Interviewer: The surface this binder covers takes in parts of two helices, neighbouring strand residues and several loops. It belongs to a CRM domain-containing protein from Gammaproteobacteria.

The target's sequence is: MALTDRQRKQLRTLAHPRKPIVIVGQKGLTDNVMEEINLALEHHELIKVKVNVADRDERSAAVEQICQQTGADLVQRIGFIATLFRRNLKKPVVEL

The 63-residue minibinder starts as: SEEERRAEETAKRVVRENREELLEMLRKGVSLKQIAGFLQHQAKVPSSLAPKFFEVFLKELLK

Computed backbone of the complex, before any changes:
């Protein structure tokens, strides 16, 4: 079951003051970057990733791949910043 | 491949070992994608194999 519209709005509000903590650089979605994203999701649940890919289509594809390969939901995407959410089933931290 | 086969077997094992708990999480509204993603990472299945893991996870859970 996907996030409801209400939950998405709550997550956008909670994410607003957060800084991106993972940067996808020129090398793209390497194994190391994917592991960084997975660990960040595990620790924080709600994160921003800066996808430093100039081409819009490639940037969109990278965000889609991140979600497919981590199981995260895309909360919001503005420019180069993707806001992602994945619940830590053992130690949840974000209040919904 | 052998890695794909291991990912498939891991997905089946995770579901069989945790079925009731997984179904309870679904009932509480936790996204199936998020459940699979969390468990795939916890089981140390490589992210490149996540699509195969998710596919088998879903098939096994819905039996």
């Amino acid at each position: 079951m996907a996030l409801t519209d209400r939950q998405r709005k709550q997550l956008r509000t909670l994410a607003h003051p957060r800084k991106p903590i993972v940067i996808v650089g020129q090398k793209g979605l390497t194994d190391n970057v994917m592991e960084e994203i997975n660990l960040a999701l595990e620790h924080h649940e709600l994160i921003k990733v800066k996808v430093n890919v100039a081409d819009r289509d490639e940037r969109s594809a990278a965000v889609e791949q991140i979600c497919q390969q981590t199981g995260a939901d895309l909360v919001q995407r503005i420019g180069f910043i993707a806001t992602l959410f994945r619940r830590n089933l053992k130690k949840p931290v974000v209040e919904l | 491949s052998e890695e794909e086969r291991r990912a498939e077997e891991t997905a089946k094992r995770v579901v069989r070992e945790n079925r009731e708990e997984l179904l309870e999480m679904l009932r509480k509204g936790v996204s199936l994608k998020q459940i699979a993603g969390f468990l795939q990472h916890q089981a140390k299945v490589p992210s490149s194999l996540a699509p195969k893991f998710f596919e088998v996870f879903l098939k096994e859970l819905l039996k």

How are its mutants judged?

Designer: The structures and the effects on binding all come from computer models, and none is measured. Each mutant carries one replacement in the binder and is compared with the working design, meaning the best so far.

Interviewer: Binder S47, in a loop, rests against target M34 and hydrogen-bonds to target N38 and, through its backbone, to Q69. If S47L were built, would it beat the starting design?

Designer: Probably not; it is predicted to fall short. The mutant has no reliable placement on the target. Leucine lacks serine's hydroxyl, so losing the bond to N38 is a plausible cause.

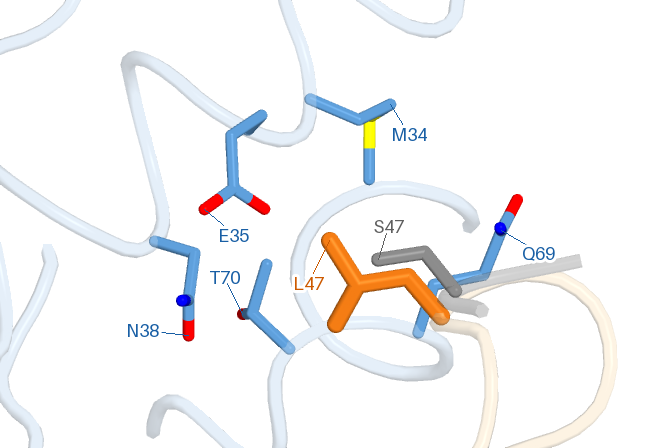
S47L beside target M34, N38 and Q69, with the old side chain gray, the new one orange and target residues blue. The close-ups each come from a single predicted structure, whose polar contacts are dashed; the discussion ignores those that don't recur across predictions.

Interviewer: In the binder's second helix, K33 touches target G71, hydrogen-bonds to the A72 backbone and forms a salt bridge with D73. Is K33E a stronger binder?

Designer: No, it is predicted to be weaker, and its position is uncertain. Reversing the charge would put a carboxylate beside target D73, probably turning attraction into repulsion.

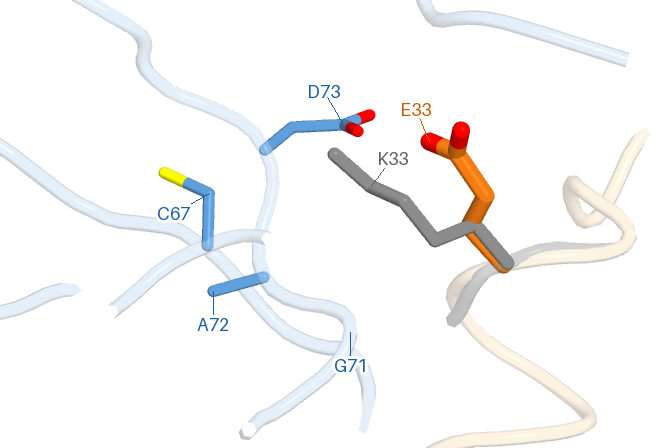
K33E laid onto the earlier pose, near target G71, A72 and D73.

Interviewer: M25, in the binder's first helix, lies against target L89. With M25N, does the binder become less sticky?

Designer: No, it is predicted to become far stickier, and this mutant becomes the working design. N25 still meets L89. Elsewhere, binder V30 gains contact with target R87, while binder S47 loses its backbone hydrogen bond to target Q69. The shorter side chain may let the nearby loop settle differently, but these contacts don't readily explain so large a gain.

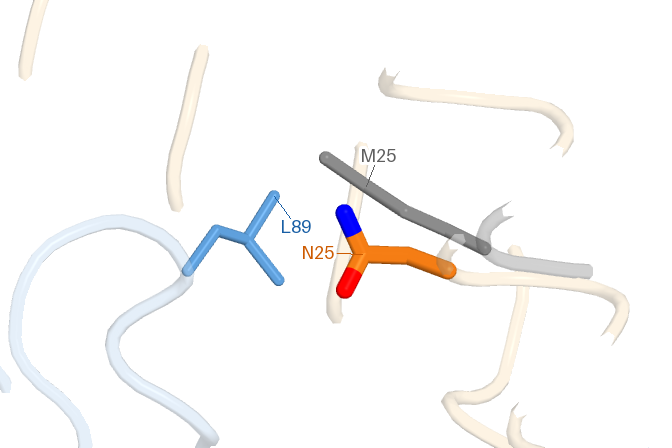
M25N next to target L89.

Interviewer: Binder Q34, in the second helix, sits against target F85 and R86 and hydrogen-bonds to the R87 backbone. Gain, loss or no change from Q34E?

Designer: A large predicted loss, with no dependable pose. Glutamate has nearly the same shape but cannot donate a hydrogen bond as glutamine's amide does. It may also be costly to shield its charge from water.

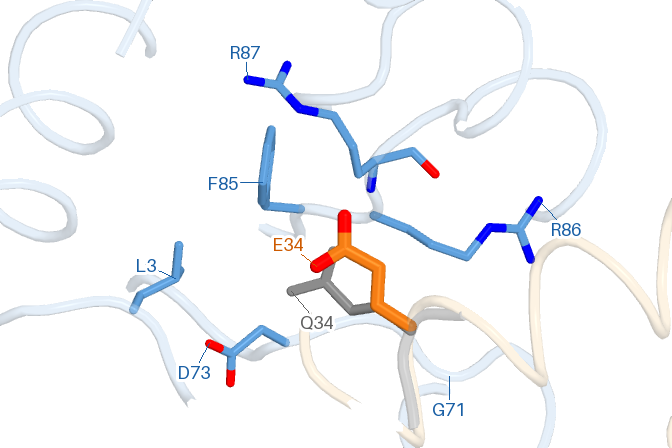
Q34E on the earlier pose, among target D73, F85, R86 and R87.

Interviewer: Does Q34W, replacing that same glutamine against target F85, R86 and R87, make the association less stable?

Designer: Yes, much less stable in the prediction. No clear arrangement emerges, but tryptophan is probably too bulky to fit where the glutamine reaches the target's backbone.

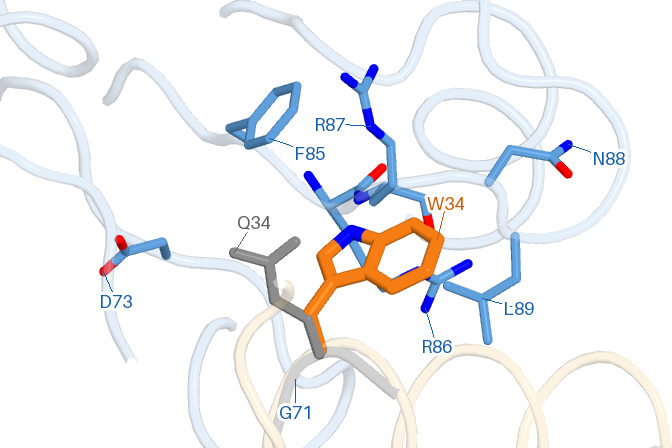
Q34W superimposed on the earlier pose, with target F85, R86, R87 and L89.

Interviewer: N18, in the binder's first helix, has no steady contact with the target. Would an N18L mutant outdo the working design?

Designer: Probably not; it is expected to bind less well. The binder adopts a different pose, in which L18 just grazes target I78 and G79. A new hydrophobic patch might favor another orientation, though such faint contacts leave the cause open.

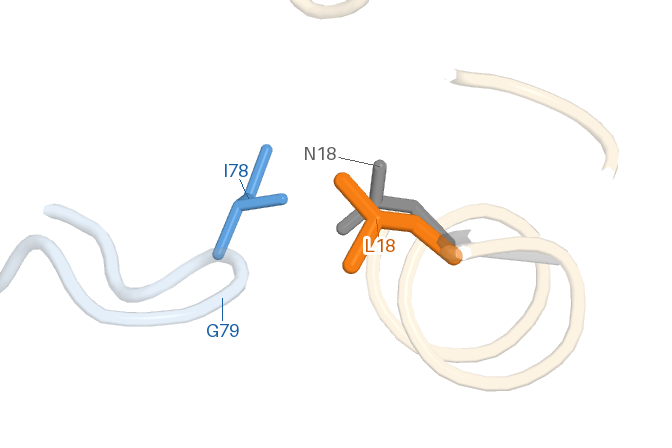
N18L near target I78 and G79, with the old binder laid onto the new pose.

Interviewer: F38, in the binder's second helix, lies along target N88, L89 and K90. Does F38I bind more strongly?

Designer: No, the computed binding is far weaker, and the mutant cannot be placed with confidence. Short, branched isoleucine probably cannot cover this target loop as a broad aromatic ring does.

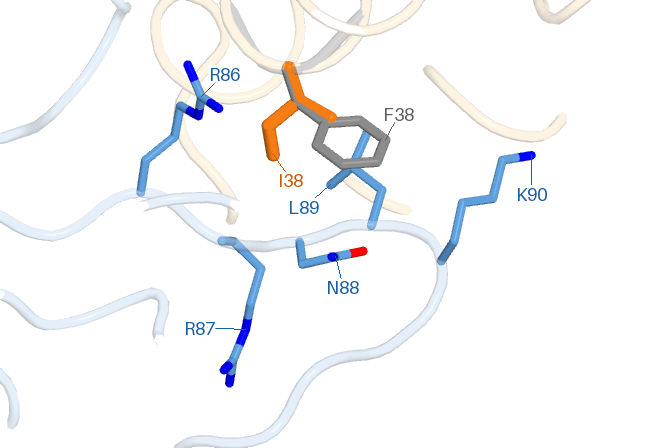
F38I laid onto the earlier pose, beside target N88, L89 and K90.

Interviewer: Binder R27, in the first helix, makes no consistent target contact. Does R27Y leave the binder less sticky?

Designer: Yes, far less, by prediction. There is no trustworthy pose, and no lost contact explains the result. The arginine may matter to the binder's own fold or surface charge.

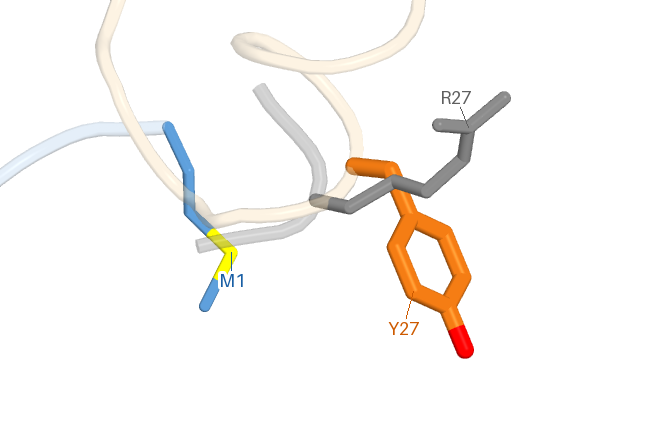
R27Y with target M1.

Interviewer: G37, in the binder's second helix, only brushes target T70, G71 and R86. Is G37E a gain, a loss or neither?

Designer: A large computed loss, with the complex left uncertain. Glycine probably lets this helix lie close to the target, where a glutamate side chain would have no room.

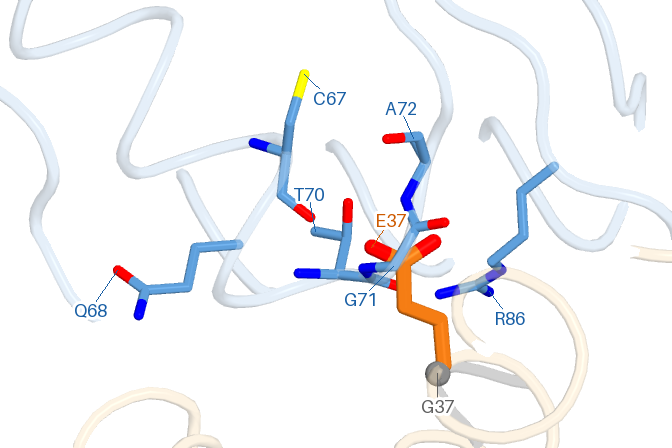
G37E on the earlier pose, facing target T70, G71 and R86.

Interviewer: Back at binder Q34, with its contacts to target F85, R86 and R87, does Q34I destabilize the association?

Designer: Yes, it is predicted to be far less stable, and no convincing pose appears. Isoleucine offers hydrophobic surface, but its side chain cannot hydrogen-bond to the R87 backbone, which may be what this site requires.

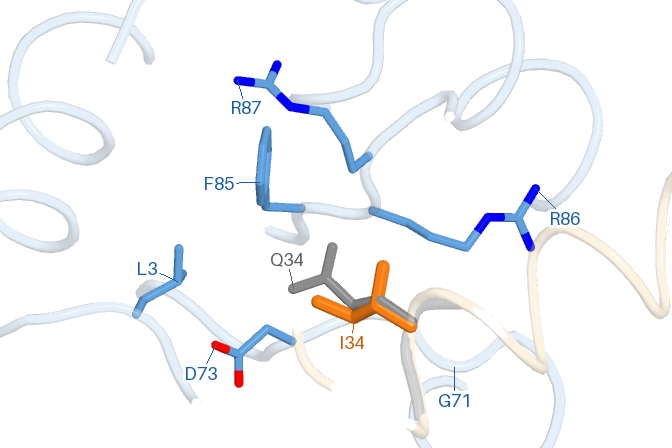
Q34I overlaid on the earlier pose, near target F85, R86 and R87.

Interviewer: Binder G29, in a loop, makes glancing contact with target M1. Assuming G29Y were made, would it bind better than the working design?

Designer: Probably not; the prediction puts it behind. Y29 lies against target Q7. Binder V30 picks up target L89, and binder S47 trades its packing against target M34 for Q69. Glycine may permit a loop shape that tyrosine strains, so the added contacts need not help.

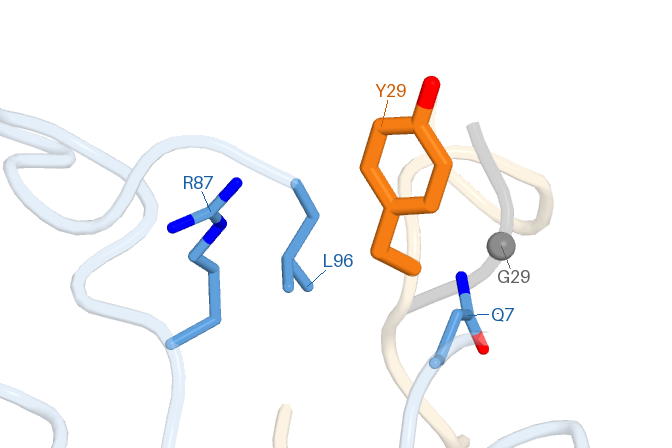
G29Y with target Q7, R87 and L96, the old binder laid onto the new pose.

Interviewer: In the same binder loop, S31 shares a backbone-to-backbone hydrogen bond with target M1. Is S31A stronger?

Designer: No, it is modelled as a weaker binder. A31 hardly reaches M1, and the bond is gone. Alanine has the same backbone groups, so the effect is probably indirect: serine's hydroxyl may hold the loop in shape at the start of the second helix.

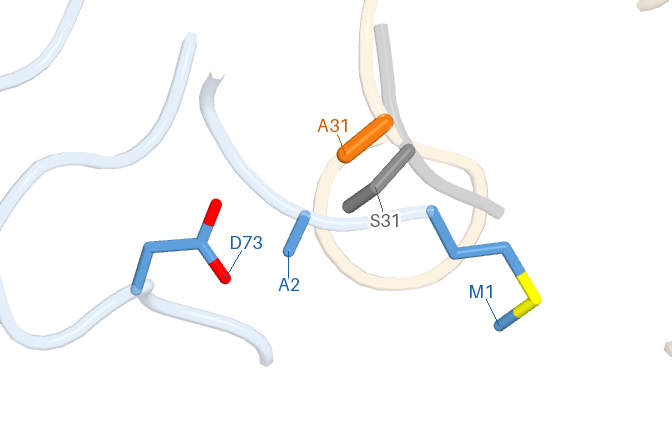
S31A beside target M1, A2 and D73.

Interviewer: Its binder neighbour V30 leans on target R87. Is the binder less sticky with V30A?

Designer: Yes, it is expected to be less sticky. A30 only skims target M1 and L89, although binder Q40 gains a hydrogen bond to the backbone of target Q69. Alanine seems too small to keep the packing against R87.

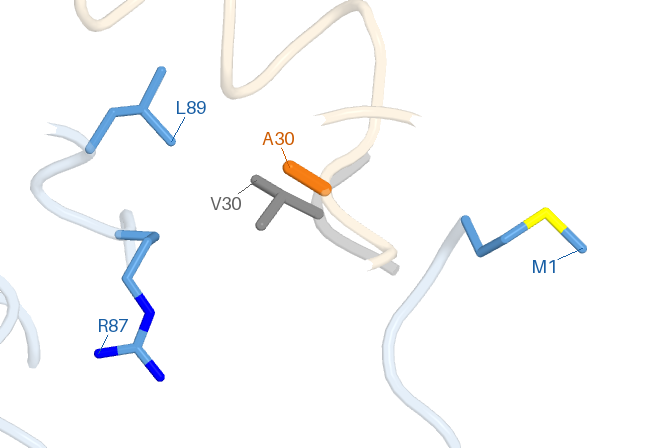
V30A among target M1, R87 and L89.

Interviewer: Q34Y puts tyrosine where the binder's glutamine meets target F85, R86 and the R87 backbone. Gain, loss or no change?

Designer: A large loss is predicted, without a reliable pose. Tyrosine can hydrogen-bond, but its rigid ring probably puts the hydroxyl out of position. Taken with glutamate, tryptophan and isoleucine, this suggests that the site needs both glutamine's shape and its amide.

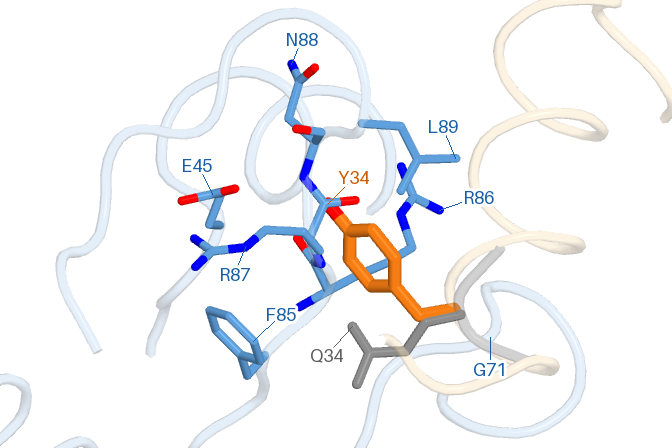
Q34Y placed on the earlier pose, with target F85, R86 and R87.

Interviewer: Binder Q42, in the second helix, hydrogen-bonds to target E42. Does Q42L make the complex less stable?

Designer: Yes, its computed stability falls sharply, and its geometry is uncertain. Leucine would leave the target's carboxylate facing a hydrocarbon in place of a hydrogen-bond donor, a likely penalty.

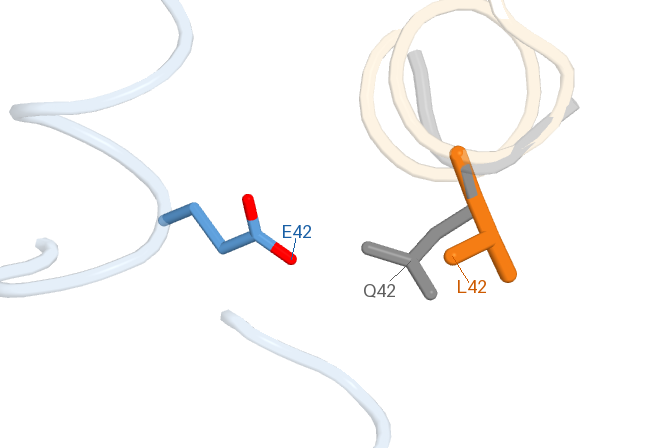
Q42L on the earlier pose, opposite target E42.

Interviewer: Return to binder F38, whose ring covers target N88, L89 and K90. If F38Y were built, would it beat the working design?

Designer: Most likely yes, by a wide predicted margin, and it joins M25N in the working design. Y38 keeps that packing and adds a hydrogen bond to target N88. Unlike isoleucine, tyrosine preserves the ring, and its hydroxyl probably supplies the gain by reaching a polar partner.

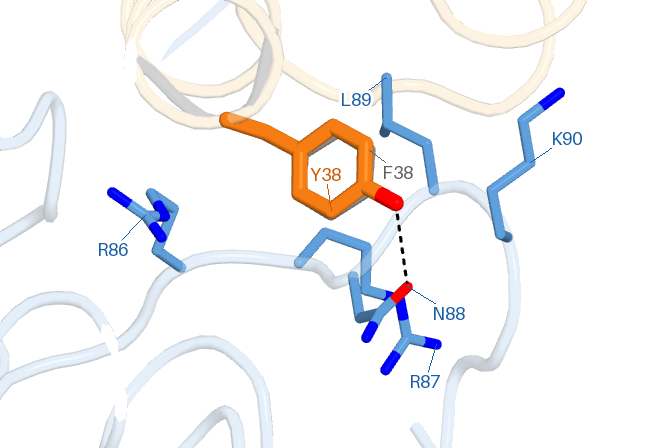
F38Y against target N88, L89 and K90.

Interviewer: Binder S47 still touches target M34 and hydrogen-bonds to target N38. Does S47D make a stronger binder?

Designer: No, a far weaker one is predicted, with no settled placement. Aspartate can accept hydrogen bonds, but its charge may sit poorly beside the methionine. Since leucine also falls short, the site seems to prefer something small, polar and neutral.

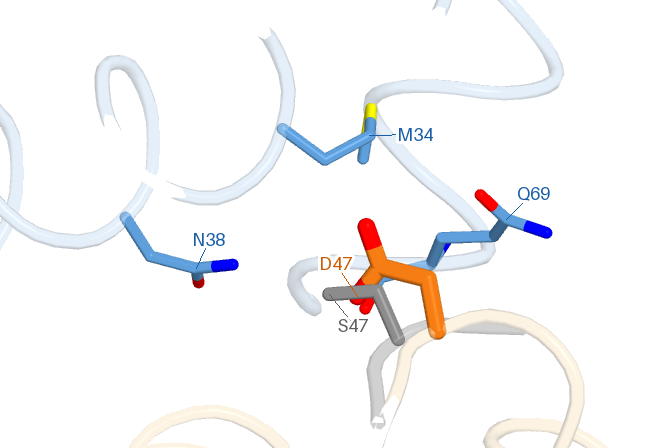
S47D laid onto the earlier pose, near target M34, N38 and Q69.

Interviewer: E21, in the binder's first helix, forms a salt bridge with target K90. With E21L, does the binder lose stickiness?

Designer: No, it is predicted to be stickier, and the replacement is kept. L21 nestles against target L89 and K90, and binder L39 also gains contact with L89. An exposed salt bridge is often worth little in water, so enclosing the target's leucine and the hydrocarbon part of its lysine may more than repay the loss.

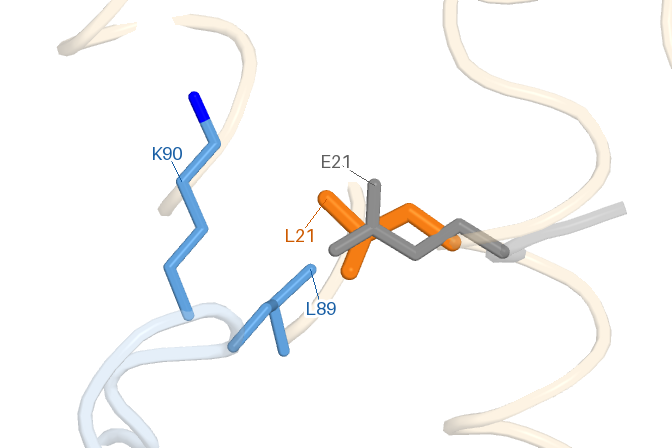
E21L beside target L89 and K90.

Interviewer: Which design is best overall?

Designer: The one carrying E21L, M25N and F38Y. It is predicted to bind far better than the start, and its interface is modelled with confidence.

Its sequence is: SEEERRAEETAKRVVRENRELLLENLRKGVSLKQIAGYLQHQAKVPSSLAPKFFEVFLKELLK

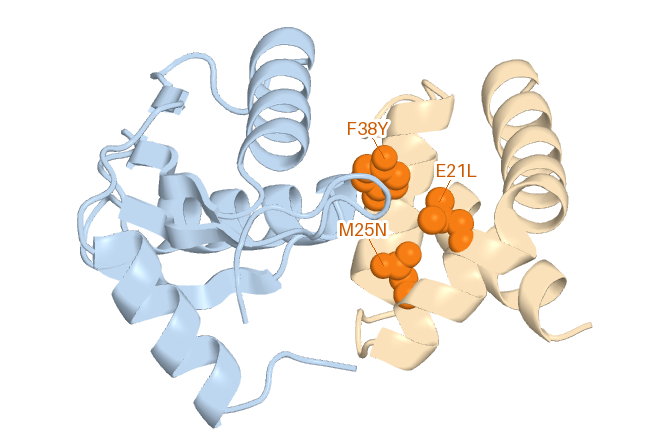
The whole final complex, with the target pale blue, the binder pale orange and the side chains from E21L, M25N and F38Y as orange spheres.

Interviewer: What does this target want from a binder?

Designer: The predictions favor a largely hydrophobic enclosure for target L89, formed by binder L21, I35, Y38 and L39, with N25 alongside and V30 against target R87. At binder position 38, they prefer an aromatic ring that can also hydrogen-bond to target N88.

Around that patch, they favor closely matched polar groups. Binder K33 supplies a positive charge for target D73, and binder Q34 an amide for target D73 and the R87 backbone. Binder Q42 offers a donor to target E42, and binder S47 a small neutral partner to target N38. Binder H41 and A50 also meet the target, at residues including E35 and Q69 respectively, but no mutant tests them.

The predictions argue against acidic side chains at binder positions 33, 34, 37 and 47, and against hydrophobic replacements for the hydrogen-bonding residues at 34, 42 and 47. They also favor keeping the binder's G29, S31 and G37, which probably maintain its shape and close approach, and its N18 and R27, which appear to matter even without steady contact with the target.